Scientist: The target is a DUF4164 domain-containing protein from Hyphomicrobiales: MTDASPVRVELLERRLSLVVALSGLNAESLKWTQLLGAIEMDIQRIELELDRNGASEQLVRDLHGAETSAASIRTALSDCEERIAAAERQVDEVDRLLAAV

The starting minibinder is: MSKEEILELFKKFAKEGSEEEAKKLAKAFKENPKIFFEVVEEYYEKNDPDIVYLIEDVVAIYLN

Predicted complex (target, then binder):
């Protein structure tokens, strides 16, 4: 007769590994979110300056650069969020298996 | 840390849920993962699986 304790321990070890990974991904997601917020504030500042004083070559370049950076960060954040969702699904599966043993 | 000491820390965390206790649990895991998981399994079976999940979730913060 197979003892269920080794299976349960393996699942709990896997669960801890997964939630450690999630903790790292959540920290990364927060980092991207904070950086994006700062860049979005810069974009608002540049857009206000354009509205107030009209276009200059420098303001147009600054806006384009900031928008490009924001797009890159949104991609990084989206990729991070997909990894979080995948890891969360894996934890949910481990939790289901734990309930069955 | 001994198995009995880790078990008492699980019980204390279940009651109080403090950051200090979470850090001690993470240290206990780092020092001896095998004994830590013996307590995890025992607590899971005899007490409350939800507390075990919470302990793993919180301890993970201090393992990064």
């Amino acid at each position: 007769m197979t003892d269920a304790s080794p299976v349960r321990v393996e699942l709990l070890e896997r669960r801890l590994s997964l939630v450690v990974a999630l903790s790292g991904l959540n920290a990364e997601s927060l980092k991207w979110t904070q950086l994006l917020g700062a860049i979005e504030m810069d974009i608002q500042r540049i857009e206000l300056e354009l509205d107030r004083n009209g276009a200059s070559e420098q303001l147009v370049r600054d806006l384009h650069g900031a928008e490009t950076s924001a797009a890159s960060i949104r991609t990084a954040l989206s990729d991070c969020e997909e990894r979080i969702a995948a890891a969360e699904r894996q934890v949910d599966e481990v939790d289901r298996l734990l309930a069955a043993v | 840390m001994s198995k009995e000491e880790i078990l008492e820390l699980f019980k204390k965390f279940a009651k109080e849920g403090s950051e200090e206790e979470a850090k001690k649990l993470a240290k206990a895991f780092k020092e001896n993962p095998k004994i830590f998981f013996e307590v995890v399994e025992e607590y899971y079976e005899k007490n409350d699986p939800d507390i075990v999940y919470l302990i793993e979730d919180v301890v993970a913060i201090y393992l990064n």

Colleague: Every structure and outcome here is a prediction, not a measurement.

Scientist: What verdict would you give the binder substitutions A26V/Y53L?

Colleague: Favourable; predicted binding goes up, and this variant becomes the template. On binder helix 4, L53 keeps tyrosine's packing and backbone hydrogen bond with target R15 but leaves target L98. Among other shifts, binder V59 now meets target L16. Position 26 has no steady contact either way, and neither substitution can be credited alone.

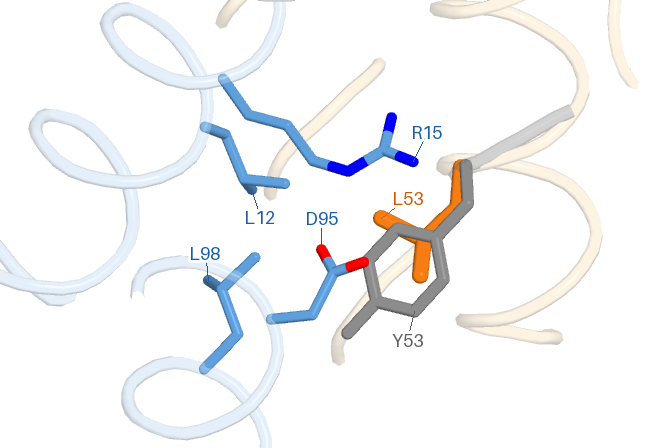
Y53L near target L12, R15, D95 and L98, with the old side chain gray, the new one orange and target residues blue. Throughout, dashed lines are the polar contacts of just the one model drawn; some don't hold up in repeat predictions, and the text doesn't count them.

Scientist: Consider E45S/I61N. Does it raise, lower or preserve binding?

Colleague: It lowers predicted binding sharply. Before and after, position 45 only grazes target R8, and 61 target S23, so their own contacts explain little. Elsewhere, binder L53, E56 and N64 lose hydrogen bonds to the target, suggesting that helix 4 sits less well.

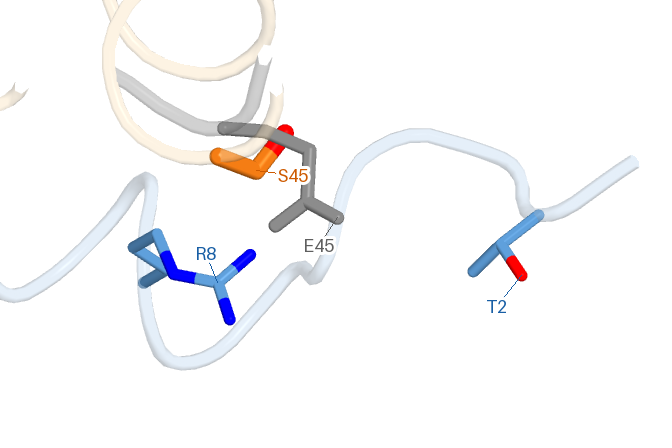
E45S beside target T2 and R8.

Scientist: So if I introduce F37K/Y44F, does binding go down?

Colleague: Yes, it is predicted to drop steeply, with no reliable bound arrangement. On binder helix 3, F37 lay against target E13 and L16, and Y44 against target R8, L12 and L98. Putting a charge beside a leucine plausibly costs more than removing a hydroxyl, but the two aren't separated.

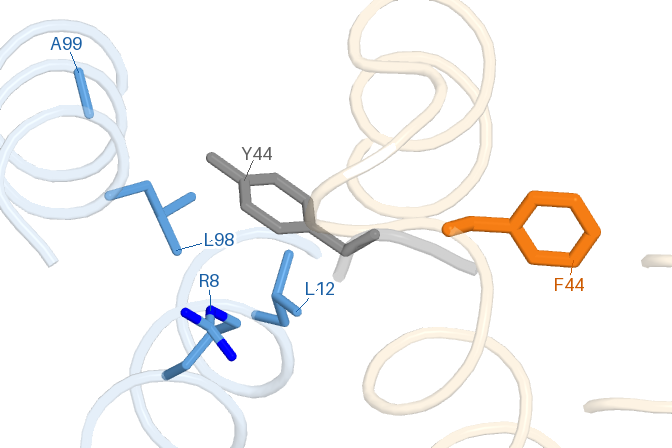
Y44F overlaid on the template's pose, near target R8, L12, L98 and A99.

Scientist: What is your verdict on L53E/E56W?

Colleague: Strongly unfavourable; computed binding falls, and the binder cannot be placed with confidence. L53 rested against target R15, while E56 formed a salt bridge with it and touched target L12 and L16. Glutamate may replace leucine's packing poorly, and tryptophan may be too bulky.

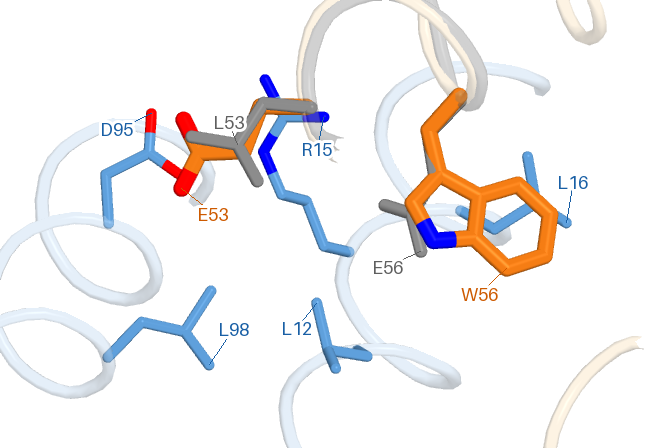
L53E/E56W overlaid on the template's pose, near target L12, R15, L16 and D95.

Scientist: Does E41R/E56M raise, lower or preserve binding?

Colleague: It lowers modelled binding greatly. E41 and E56 formed salt bridges with target R8 and R15, respectively, and both are lost. R41 instead hydrogen-bonds to target S5, and M56 touches only target L16. Bringing a positive charge near the target's R8 is a likely penalty.

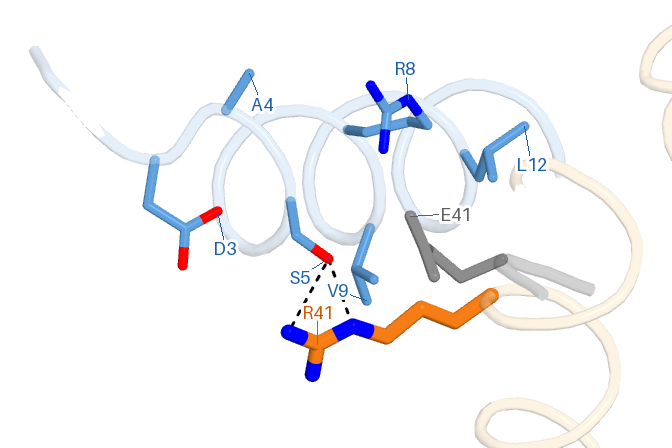
E41R among target A4, S5, R8 and V9.

Scientist: If I introduce V52A/A60G, does binding go down?

Colleague: No, predicted binding goes up, and this becomes the template. Position 52 loses a marginal contact with target L12, and G60 only skims target V19 and V20, where alanine packed. Binder F37 and E41 now reach target L12, while binder Y44 leaves it and hydrogen-bonds to the backbone of target A99. Smaller residues may let the helices settle differently.

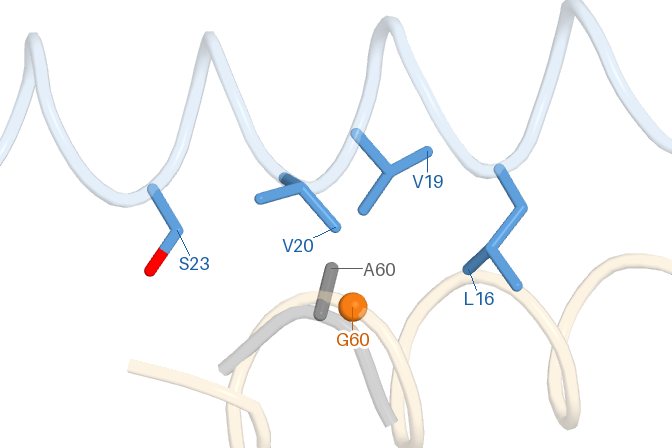
A60G facing target L16, V19, V20 and S23.

Scientist: How would you judge F37R/E45L?

Colleague: Very unfavourable; expected binding falls, and no dependable complex emerges. F37 covered target L12, E13 and L16, and in this template E45 forms a salt bridge with target R8. Both swaps look mismatched, offering a charge to leucines and a hydrocarbon to arginine.

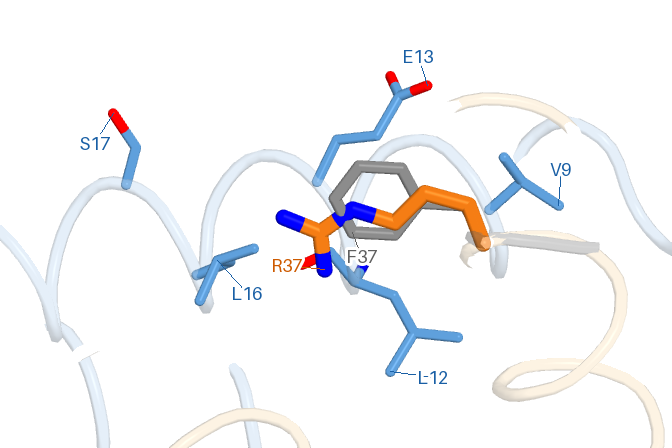
F37R overlaid on the template's pose, near target L12, E13 and L16.

Scientist: Consider E41S/L53S. Is binding raised, lowered or preserved?

Colleague: Lowered, in the prediction. S41 still touches target R8 but loses the salt bridge, along with packing against target A4, V9 and L12. S53 keeps the backbone hydrogen bond to target R15, which needs no particular side chain, but loses the packing. Serine seems too short to cover these surfaces.

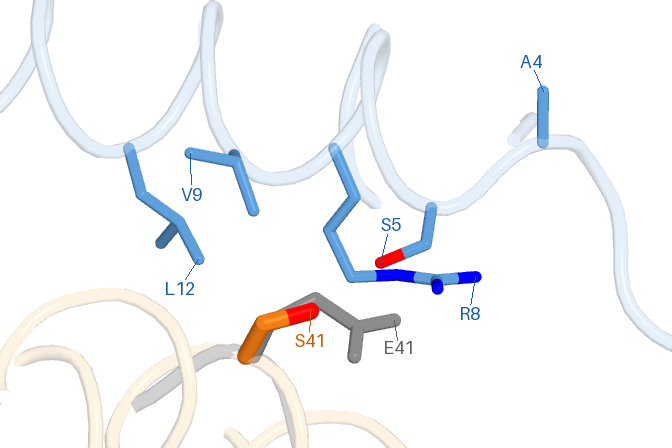
E41S near target A4, R8, V9 and L12.

Scientist: So with L53Y/E56L, does binding go down?

Colleague: Yes, computed binding drops a long way. Y53 reaches target R15, D95 and L98 but lacks the backbone hydrogen bond. L56 still lies against target L12 and R15, without the salt bridge or the contact with target L16. Touching more residues from position 53 apparently doesn't offset the losses.

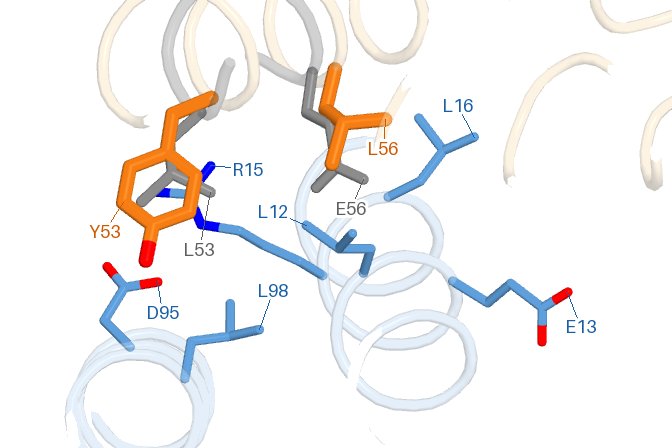
L53Y/E56L near target L12, R15, L16, D95 and L98.

Scientist: What verdict would you give F37K/D57A?

Colleague: Unfavourable; predicted binding is far weaker, with no trustworthy placement. Binder D57 formed a salt bridge with target R15, which alanine cannot make. Lysine again removes the ring beside the target's leucines, fitting a need for nonpolar surface at 37, though either change could contribute.

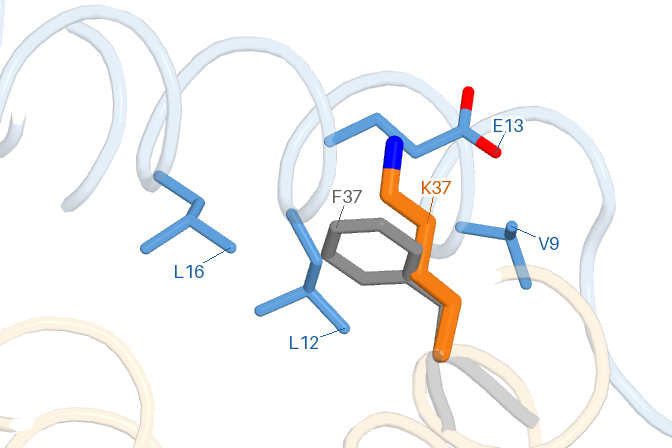
F37K overlaid on the template's pose, near target V9, L12, E13 and L16.

Scientist: Take Y44Q/G60V. Does it raise, lower or preserve binding?

Colleague: It lowers expected binding severely, leaving the complex uncertain. Glutamine lacks the broad ring that Y44 set against target R8 and L98. Branched valine may also crowd target V19 and V20, which glycine just brushed.

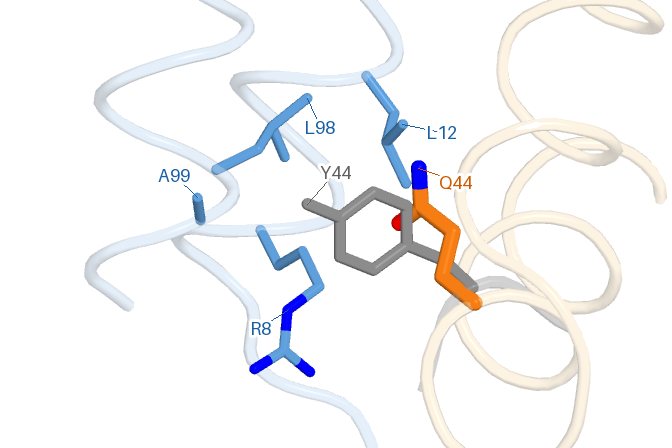
Y44Q overlaid on the template's pose, near target R8, L12, L98 and A99.

Scientist: If I introduce E45T/E56Y, does binding go down?

Colleague: Yes, modelled binding plunges, and no clear docking remains. The glutamates paired with target R8 and R15, and neither replacement is charged. Tyrosine, like tryptophan, may also be too large for position 56.

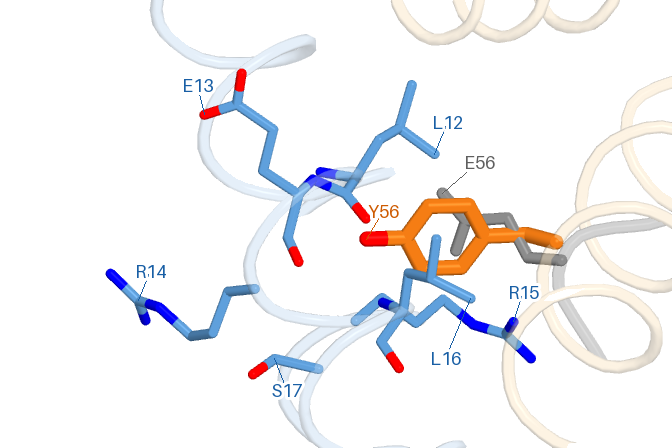
E56Y overlaid on the template's pose, near target L12, R15 and L16.

Scientist: And your verdict on F37Y/N64I?

Colleague: Neutral; predicted binding is about flat, so the template stays. Y37 covers target L12, E13 and L16 as phenylalanine did, suggesting that the ring is what matters. I64 still touches target S23 but loses asparagine's hydrogen bonds to it and to the backbone of target V20. A new bond from the backbone of binder G60 to that serine may compensate.

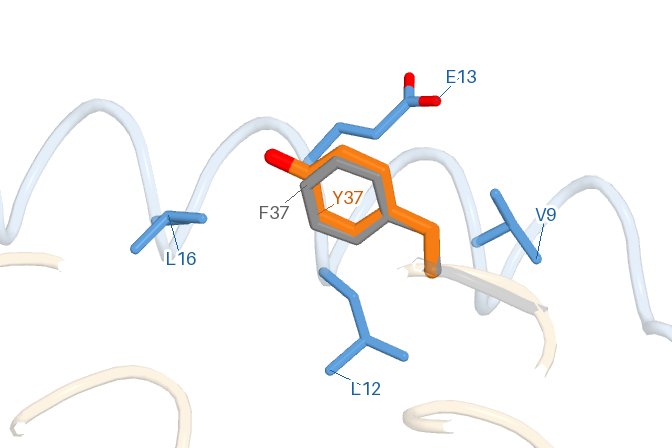
F37Y beside target V9, L12, E13 and L16.

Scientist: Consider Y44Q/D57L. Does it raise, lower or preserve binding?

Colleague: It lowers computed binding heavily, with no credible bound position. The variant removes both the tyrosine that bonded to the backbone of target A99 and an acid paired with target R15. That probably weakens the hold of both binder helices at once.

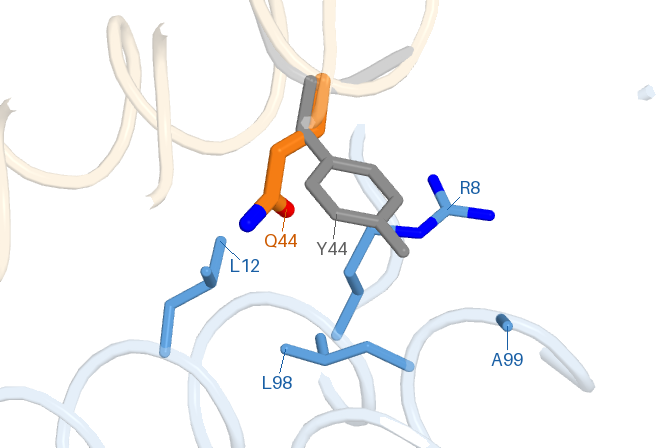
Y44Q superimposed on the template's pose, beside target R8, L12, L98 and A99.

Scientist: So if I introduce F29Y/E56L, does binding go down?

Colleague: No, it is predicted to hold roughly steady, and the template is unchanged. Y29 keeps phenylalanine's contact with target L16. L56 packs against target L12 and R15 without a salt bridge, so that bridge appears dispensable. This points to Y53 as the larger problem in L53Y/E56L, unless Y29 is compensating here.

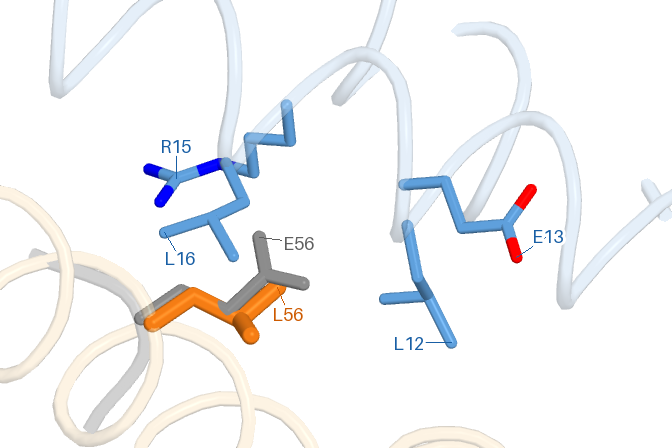
E56L beside target L12, E13, R15 and L16.

Scientist: What verdict would you give E56Y/D57M?

Colleague: Highly unfavourable; predicted binding falls, and the binder's position is unresolved. Both acids formed salt bridges with target R15. Removing them leaves that arginine without a charged partner on the binder, and tyrosine may add crowding.

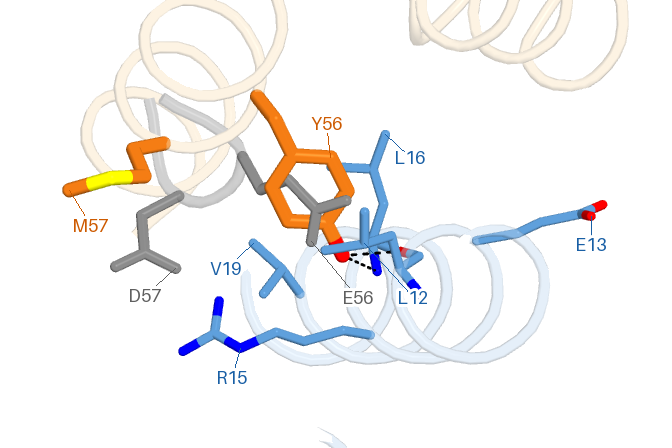
E56Y/D57M overlaid on the template's pose, near target L12, R15, L16 and V19.

Scientist: Which design comes out best?

Colleague: The one carrying A26V/V52A/Y53L/A60G, predicted to bind far better than the start, with a confidently modelled interface: MSKEEILELFKKFAKEGSEEEAKKLVKAFKENPKIFFEVVEEYYEKNDPDIALLIEDVVGIYLN

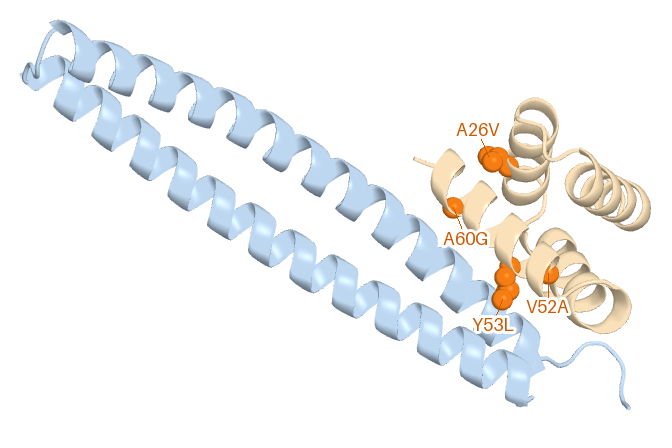
The final complex, with the target pale blue, the binder pale orange and side chains that differ from the start as orange spheres.

Scientist: What does this target want from a binder?

Colleague: The predictions favour nonpolar cover for target L12 and L16, with acids facing target R8 and R15. On the binder, that means phenylalanine or tyrosine at 29 and 37, Y44 reaching toward target L98, and E41, E45 and D57 supplying salt bridges. They also favour leucine at 53, glutamate or leucine at 56, and small residues at 52 and 60, while 64 seems tolerant.

They disfavour positive charge at 37 or 41, glutamine at 44, large rings at 53 or 56, and removing the acid at 57. Because the substitutions came in pairs, each of these single-position preferences is an inference.